# Nanobody replacements against a LysR family transcriptional regulator

The nanobody covers a surface of helices and neighboring strand residues on a LysR family transcriptional regulator from Gammaproteobacteria. All structures and outcomes here are computed, and none rests on a binding measurement.

Target sequence: MDKLRSLEIFLATCDSGNFAAAARSCNTDPSTVSKAIGRLEAQLGLTLFQRSTRQLRITTAGKRYADTVRKLFQDLTSCEDELRHLNDSPCGTLRINSAACYGHLYLRPLLQAFCQRYPEIKLEIEINDLYVDIIENEIDVALRTGFVTDSRLVARQSQPNGLYDMCVPSISGSTRHTELCRRFSTTQLDWL

Starting nanobody: QVQLVESGGGSVQAGGSLRLSCAASGREDYLSRMAWFRQAPGKERENVAVIGWFTGKTYYAESVKGRFTISRDNAKNTVYLQMNSLKPEDTAVYYCAARSIDFGGGYEEGDFDYWGQGTQVTVSS

Predicted complex (target, then binder):
């Protein structure tokens, strides 16, 4: 049994809390689950689960290992998803914050054109004049007036009146957000 | 101890959609599963959907398969229930629930240690 399969069985055991339920989740038998956990424990030189007559309890080391393995698998899945969608129809959620003065006259036709072009993208739109920290609030695009002061943002003047659209550059390999921001900006240029 | 707060409930016409959210806060305890339950007037509370915290595997009640989607945002310790093609029969109080990693068990009400206060969903004809 390879290590990747053993890690999958380990996470299923964390979700299920017993070997029999983990075995059903993995379409295998409880002895295979027990052996997979035992191999991981031997490789680490640590106990991942304490076994009692009625319960299986994760150790502190087991919890830390489970959290790390969970994150690794999520990162791998995210990367594979991004690669499969690199030049295909984009999907996901685009979070937009806009100044109120542009809301009805400017945004409506832009959003209509964008939604027609990218029907699988969900838009979460907030229109207000309040300052928000774009990175901390996970805003993908901000439509504001005035100067750009944060070097972590990519800004482009979208109209002569000083309107800017600002995007968060890819951080830690999250290229989907960068691609969505780019397509929104391209739509803005094509239709305005 | 883990605290669960639901949001996103409301009223919608049949055929419409709603998205429920459940934020978990408190100690970073060892959670193994999160779930949505619902209780319609005069009925017992029933499991709607479950998601495994570590594998991301999902389970759905037959009455909601194909219409409801459970998902998670691990960075925010939040679980969502996207409810599409809503029917009047979906009218209920929806509860978020969570289970500690230290326990085995199934998907029954008694297999969950932590519960939210519930959020009302009303689907009109």
């Amino acid at each position: 049994m390879d290590k990747l399969r053993s890690l999958e069985i380990f996470l299923a055991t964390c979700d299920s809390g017993n070997f029999a339920a983990a075995a059903r989740s993995c379409n295998t038998d409880p002895s295979t689950v027990s052996k997979a956990i035992g191999r991981l424990e031997a490789q680490l030189g640590l106990t991942l689960f304490q076994r009692s007559t009625r319960q299986l309890r994760i150790t502190t080391a087991g919890k830390r290992y489970a959290d790390t393995v969970r994150k690794l698998f999520q990162d791998l899945t995210s990367c594979e998803d991004e690669l499969r969608h690199l030049n295909d129809s984009p999907c996901g959620t685009l979070r937009i914050n806009s100044a109120a003065c542009y809301g009805h006259l400017y945004l409506r036709p832009l959003l209509q054109a964008f939604c027609q072009r990218y029907p699988e993208i969900k838009l979460e739109i907030e229109i207000n004049d309040l300052y928000v920290d774009i990175i901390e609030n996970e805003i993908d695009v901000a439509l504001r007036t005035g100067f750009v002061t944060d070097s972590r943002l990519v800004a482009r003047q979208s109209q002569p009146n000083g309107l800017y659209d600002m995007c968060v550059p890819s951080i830690s390999g999250s290229t989907r957000h960068t691609e969505l921001c780019r397509r929104f900006s391209t739509t803005q240029l094509d239709w305005l | 101890q883990v605290q669960l707060v639901e949001s996103g409930g409301g009223s919608v016409q049949a055929g419409g959609s709603l998205r429920l959210s459940c934020a978990a806060s408190g100690r970073e305890d060892y959670l193994s599963r999160m779930a949505w339950f619902r209780q319609a007037p005069g009925k017992e509370r029933e499991n709607v959907a479950v998601i495994g915290w570590f594998t991301g595997k999902t389970y759905y009640a037959e009455s909601v398969k194909g219409r409801f989607t459970i998902s998670r945002d691990n960075a925010k310790n939040t679980v969502y229930l996207q409810m599409n093609s809503l029917k009047p029969e979906d009218t209920a109080v929806y509860y978020c629930a969570a289970r500690s990693i230290d326990f085995g068990g199934g998907y029954e009400e008694g297999d969950f240690d932590y519960w939210g206060q519930g959020t009302q969903v009303t689907v009109s004809s």

Numbering is sequential along each chain rather than by an antibody scheme. At the start, all three CDR loops converge on target Asp15, and binder Phe54 lies against target Leu11, Cys14, Asp15, Ala66 and Arg70. Each design is made from and compared with the reference, the best design so far.

## Ser32Asn

Ser32Asn, in CDR1, is strongly disfavored by the calculation. Serine rests against target Asp15, whereas the asparagine design cannot be placed reliably on the target. There may be too little room for a larger side chain.

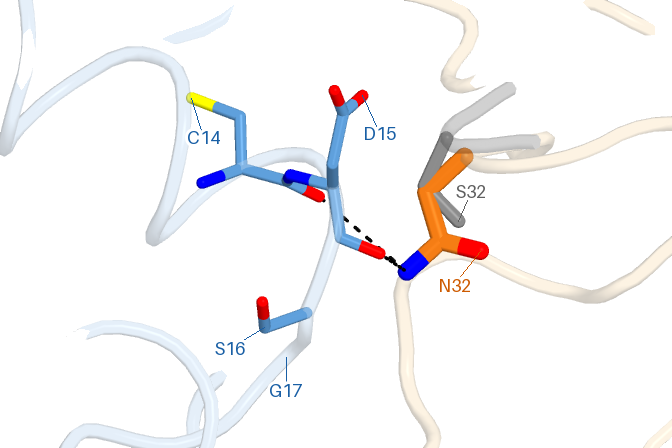
Ser32Asn, with the old side chain in gray, the new one in orange and target Cys14, Asp15, Ser16 and Gly17 in blue. Dashes in these pictures mark polar contacts in a single prediction; the description keeps to bonds found in a majority of the models.

## Trp53Leu

The calculation favors Trp53Leu, in CDR2, and this design becomes the reference. Both residues hydrogen-bond to target Asp15 through their backbone, which needs no indole ring. Elsewhere, binder Phe54 stops packing against that aspartate, and framework Arg72 comes near the like-charged target Arg70. Neither shift obviously explains the gain, though the smaller leucine may let the loop settle more easily.

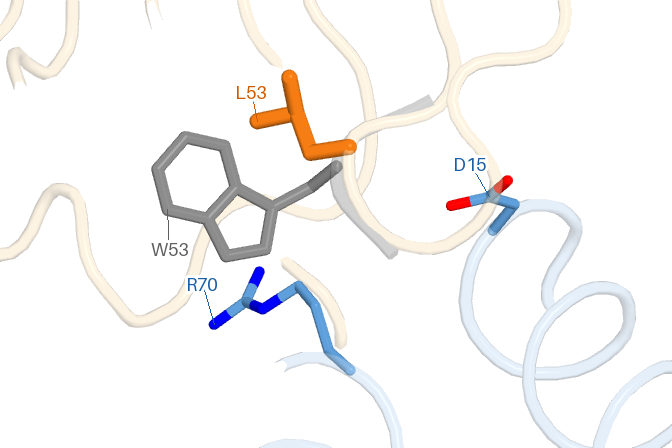
Trp53Leu beside target Asp15 and Arg70.

## Phe103Gln

Phe103Gln, in CDR3, is about neutral in the calculation and is not carried forward. Phenylalanine has no lasting contact, and glutamine only grazes target Ser16, Gly17 and Gln55, so neither seems to contribute much.

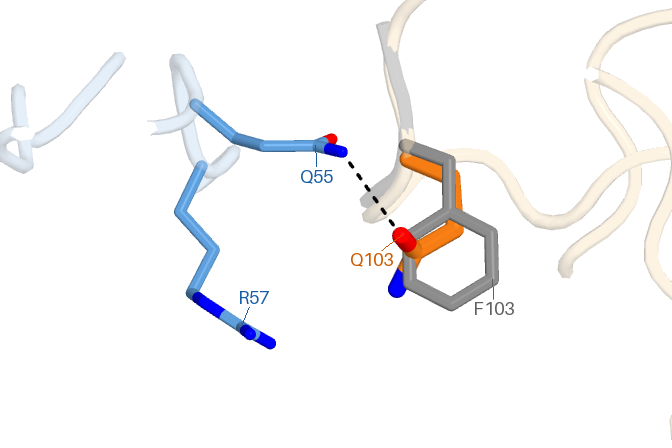
Phe103Gln near target Gln55 and Arg57, with the old binder laid onto the new pose.

## Asp102Asn and Gly104Asp

Together, the CDR3 replacements Asp102Asn and Gly104Asp are favored by the calculation, and both join Leu53 in the reference. Binder Asp102 has a hydrogen bond from its backbone to target Gln55; Asn102 instead lies against target Arg57 and bonds to the backbone of target Ile58. An amide can donate a hydrogen bond where a carboxylate cannot, which may suit this strand. Binder Gly104 only brushes target Ser16 and Gly17, while Asp104 packs against target Gly17 and Asn18. Either replacement, or both, could supply the gain.

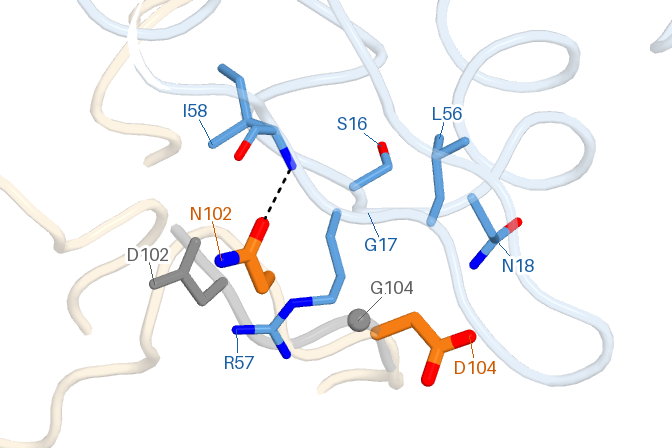
Asp102Asn and Gly104Asp with target Ser16 to Asn18 and Leu56 to Ile58.

## Lys57Trp and Ile101Ser

Combining Lys57Trp in CDR2 with Ile101Ser in CDR3 is heavily disfavored. In the reference, the lysine hydrogen-bonds to the backbone and side chain of target Ser25, and the isoleucine sits against target Ile58 and Lys63. The new design has no dependable pose, perhaps because it gives up a polar anchor and a nonpolar contact at once.

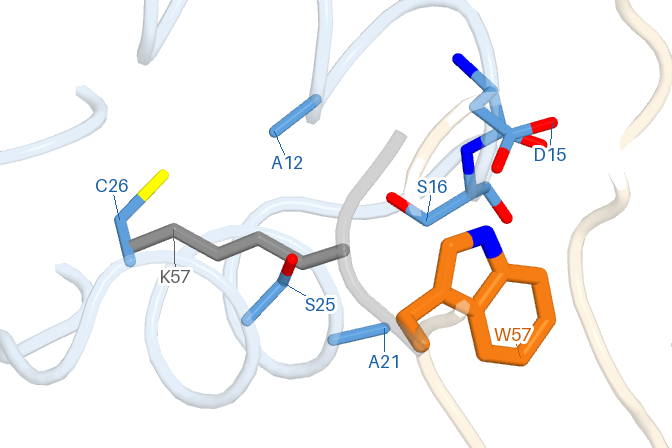
Lys57Trp with nearby target residues, including Ala21, Ser25 and Cys26.

## Gly56Arg

The calculation strongly disfavors Gly56Arg, in CDR2. Glycine makes marginal contact with target Asp15, and arginine adds only a light touch on target Gln74. These contacts do not explain the drop; the loop may need the backbone freedom of glycine.

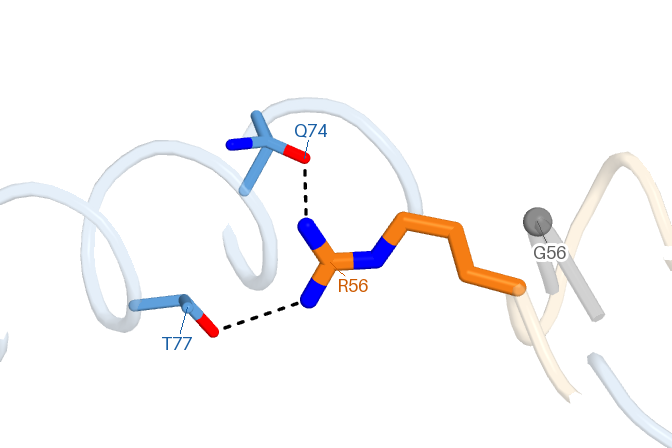
Gly56Arg near target Gln74 and Thr77.

## Asp29Glu and Asn102Asp

A design with Asp29Glu in CDR1 and Asn102Asp in CDR3 is sharply disfavored. The reference has hydrogen bonds from the backbone of binder Asp29 to target Lys63 and from binder Asn102 to the backbone of target Ile58. With both residues replaced, no trustworthy complex emerges. This fits a role for the amide, but the longer acid at position 29 could equally be responsible.

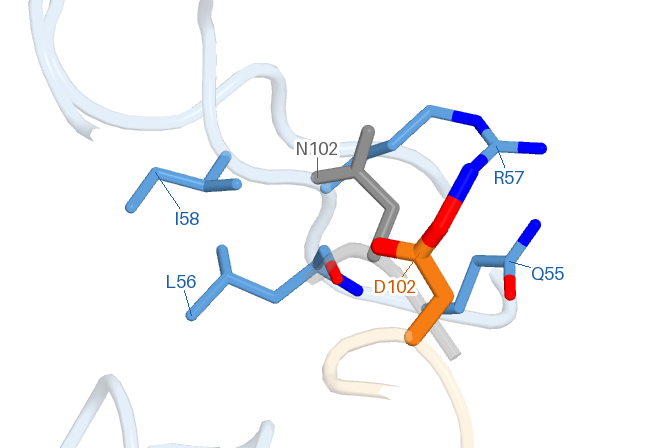
Asn102Asp alongside target Gln55, Leu56, Arg57 and Ile58.

## Phe54Tyr and Asp104Tyr

Phe54Tyr in CDR2 with Asp104Tyr in CDR3 is disfavored by a wide margin. Binder Tyr54 keeps the packing against target Leu11, Cys14, Ala66 and Arg70 and the backbone bond to target Asp15, and adds a hydrogen bond to target Asp67. Binder Tyr104 only skims target Gly17 and Asn18, where aspartate packs. The cost may lie in that looser contact or in partly burying a hydroxyl at position 54. An extra hydrogen bond does not guarantee a better design.

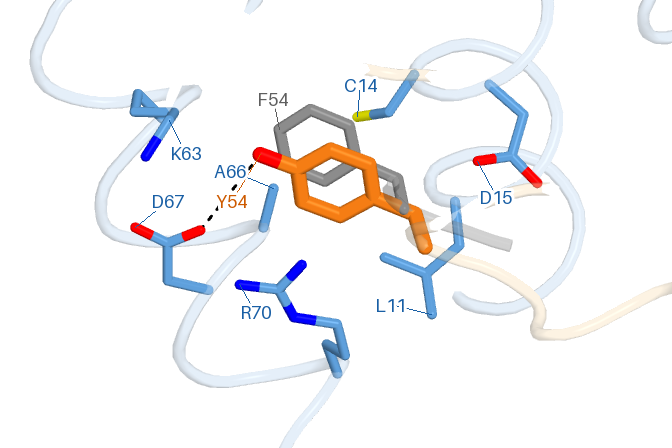
Phe54Tyr among target residues including Leu11, Cys14, Ala66, Asp67 and Arg70.

## Asp29Glu and Tyr30Asp

The calculation heavily disfavors the CDR1 pair Asp29Glu and Tyr30Asp. Binder position 29 loses its backbone bond to target Lys63, and Asp30 hardly reaches the lysine that the tyrosine leans on. Binder Leu53 and Phe54 also lose their contacts with target Arg70. Negative charge near a lysine is apparently no substitute for a close fit.

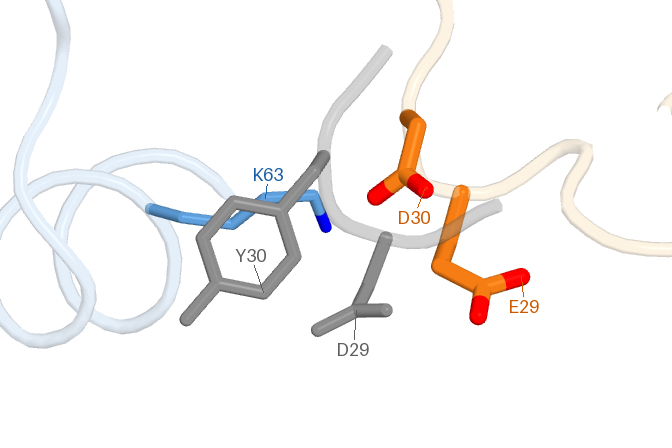
Asp29Glu and Tyr30Asp beside target Lys63.

## Asp29Trp and Tyr30Gln

Asp29Trp with Tyr30Gln is strongly disfavored. Both original residues engage target Lys63, and without them the nanobody's placement is uncertain. Added bulk at position 29 and loss of the ring at position 30 are both plausible causes.

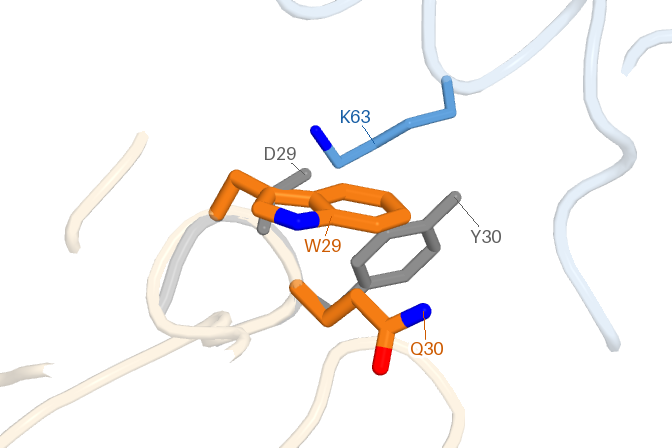
Asp29Trp and Tyr30Gln near target Lys63, with the variant laid onto the earlier design's pose.

## Asp29Ser and Arg33Gln

Making Asp29Ser and Arg33Gln together in CDR1 gives a sharply disfavored design. In the reference, binder Asp29 bonds to target Lys63 and binder Arg33 to the backbone of target Asp15; the variant finds no reliable pose. Glutamine may be too short to stand in for arginine, although its effect cannot be separated from that of the serine.

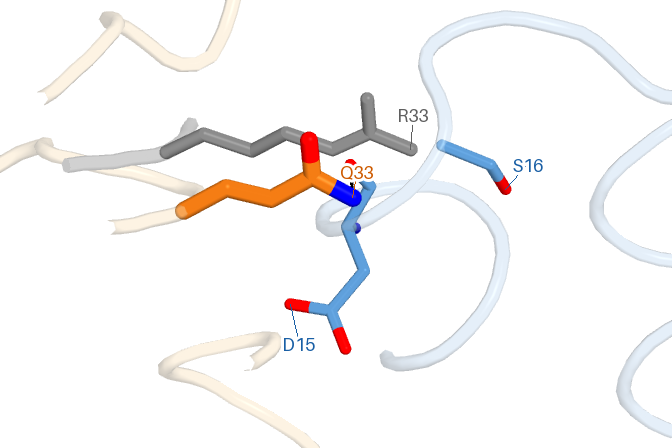
Arg33Gln with target Asp15 and Ser16.

## Ser32Lys

Ser32Lys is heavily disfavored by the calculation. Serine's contact with target Asp15 gives way to an uncertain pose, even though lysine could in principle pair with the acid. As with asparagine, size is a likely obstacle.

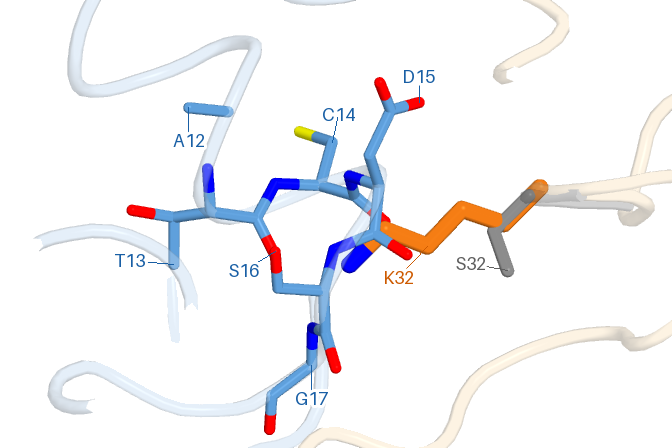
Ser32Lys beside target Ala12 to Gly17, with the variant laid onto the earlier design's pose.

## Ser32Gln and Asp104Phe

The calculation strongly disfavors Ser32Gln combined with Asp104Phe. The serine sits against target Asp15 and the aspartate against target Gly17 and Asn18, but their replacements yield no convincing complex. Crowding at binder position 32 would match the earlier designs, leaving the part played by phenylalanine unknown.

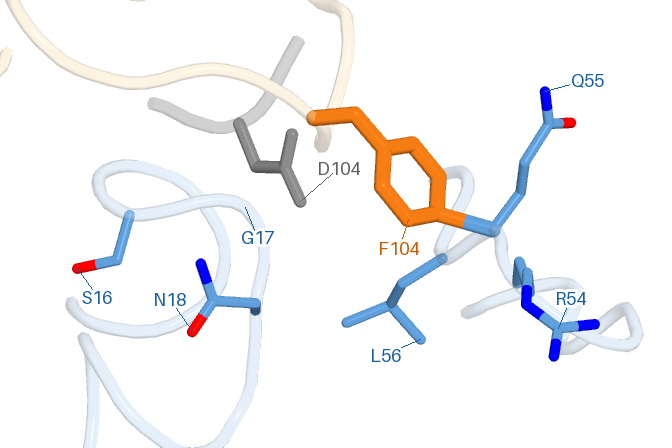
Asp104Phe with target Ser16 to Asn18 and Arg54 to Leu56.

## Asp29Ile

On its own, Asp29Ile is disfavored by a large margin. The bond to target Lys63 disappears, and isoleucine finds no stable partner. New hydrogen bonds from binder Tyr30 and Arg99 to the backbones of target Lys63 and Ser16, respectively, do not compensate, nor does packing of binder Ile101 against target Cys14. Since Asp29 makes its contact through the backbone, its side chain may matter by shaping CDR1.

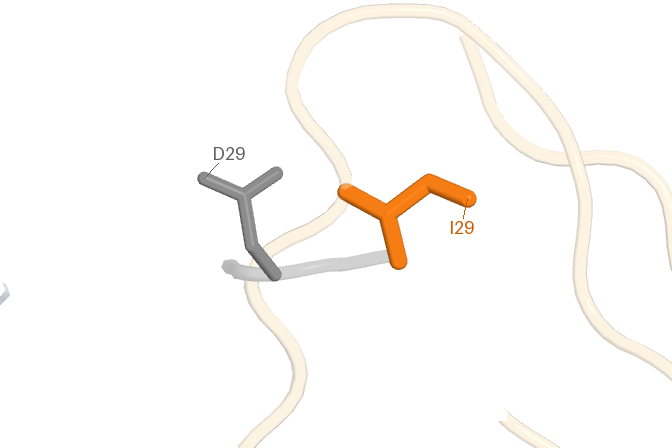
Asp29Ile, with the old binder laid onto the new pose and no target residue close enough to draw.

## Tyr30Phe and Leu53Phe

Tyr30Phe with Leu53Phe is disfavored by the calculation. Binder Phe30 keeps only a glancing contact with target Lys63. Binder Phe53 retains the backbone bond to target Asp15 but lacks the one that leucine makes to target Arg70 in the current reference. Binder Phe54 again packs against target Asp15, as it does next to Trp53, hinting that an aromatic neighbor shifts the loop. Neither replacement can be blamed alone.

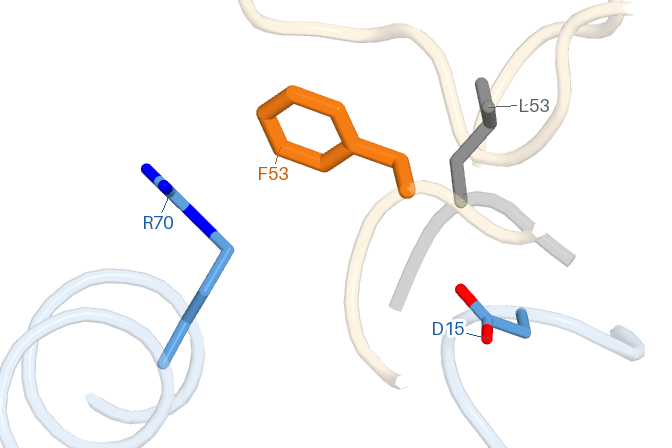
Leu53Phe beside target Asp15 and Arg70.

## Asp29Glu and Ile101Tyr

The pairing of Asp29Glu and Ile101Tyr is strongly disfavored. Both original residues contact target Lys63, the isoleucine also meets target Ile58, and the variant cannot be positioned with confidence. Tyrosine may be too bulky here, but Glu29 also appears in other heavily disfavored designs.

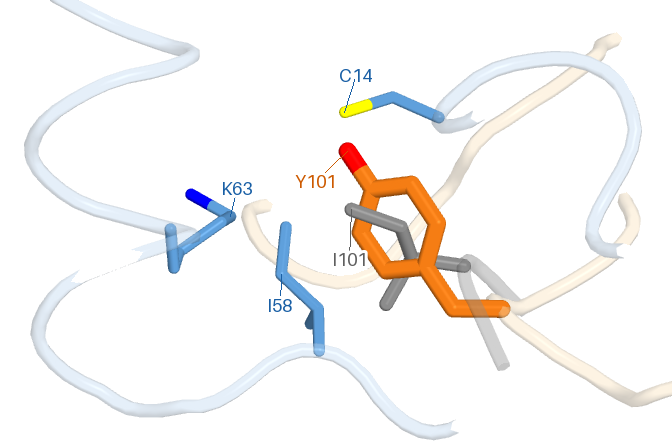
Ile101Tyr near target Cys14, Ile58 and Lys63, with the variant laid onto the earlier design's pose.

## Asp29Tyr and Asn102Leu

The calculation sharply disfavors Asp29Tyr with Asn102Leu, and no dependable binding mode appears. Leucine has no side-chain group to bond to the backbone of target Ile58, and tyrosine may disturb the CDR1 contact with target Lys63. Their separate effects are unresolved.

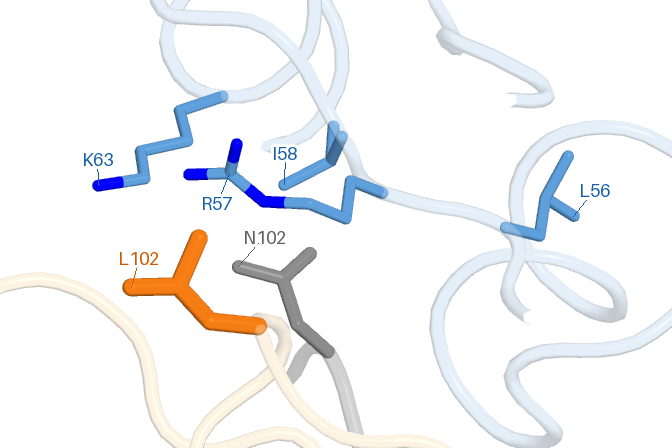
Asn102Leu with target Leu56, Arg57, Ile58 and Lys63.

## The resulting design: Trp53Leu, Asp102Asn and Gly104Asp

The best design carries these three replacements. The calculation strongly favors it over the start, and its predicted interface is moderately confident.

Final sequence: QVQLVESGGGSVQAGGSLRLSCAASGREDYLSRMAWFRQAPGKERENVAVIGLFTGKTYYAESVKGRFTISRDNAKNTVYLQMNSLKPEDTAVYYCAARSINFDGGYEEGDFDYWGQGTQVTVSS

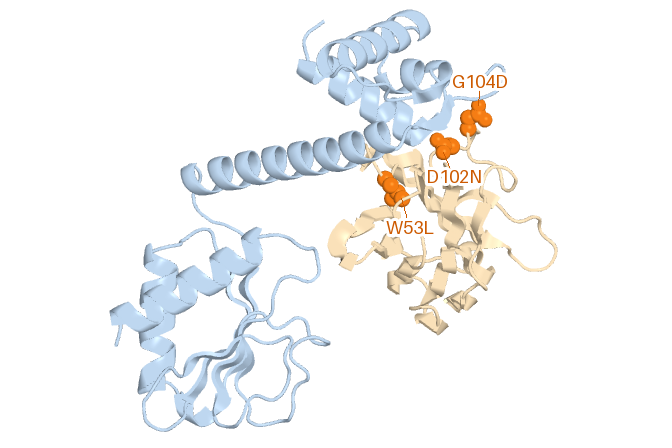
The whole final complex, with the target in pale blue, the binder in pale orange and the side chains that differ from the start as orange spheres.

## What this target wants from a binder

The predictions favor a binder that surrounds target Asp15 with hydrogen bonds, from the backbone of binder residues 53 to 55 and the side chains of Thr55, Arg33 and Arg99, with a small Ser32 alongside. Binder Phe54 and Ile101 supply nonpolar packing, Asp29 and Tyr30 hold target Lys63, and binder Lys57 reaches target Ser25. Binder Thr55 and Arg99 are never varied and several others change only in pairs, so their requirements are less certain.

The calculation prefers leucine to tryptophan at binder position 53, and favors the compact polar pair Asn102 and Asp104 against the target's strand and nearby loop. Binder position 103 accepts phenylalanine or glutamine. The predictions argue most directly against enlarging binder Ser32, putting arginine in place of Gly56 and exchanging Asp29 for isoleucine. On the weaker evidence of paired replacements, they also discourage other changes at Asp29, replacing Tyr30 and placing aromatic rings at position 104.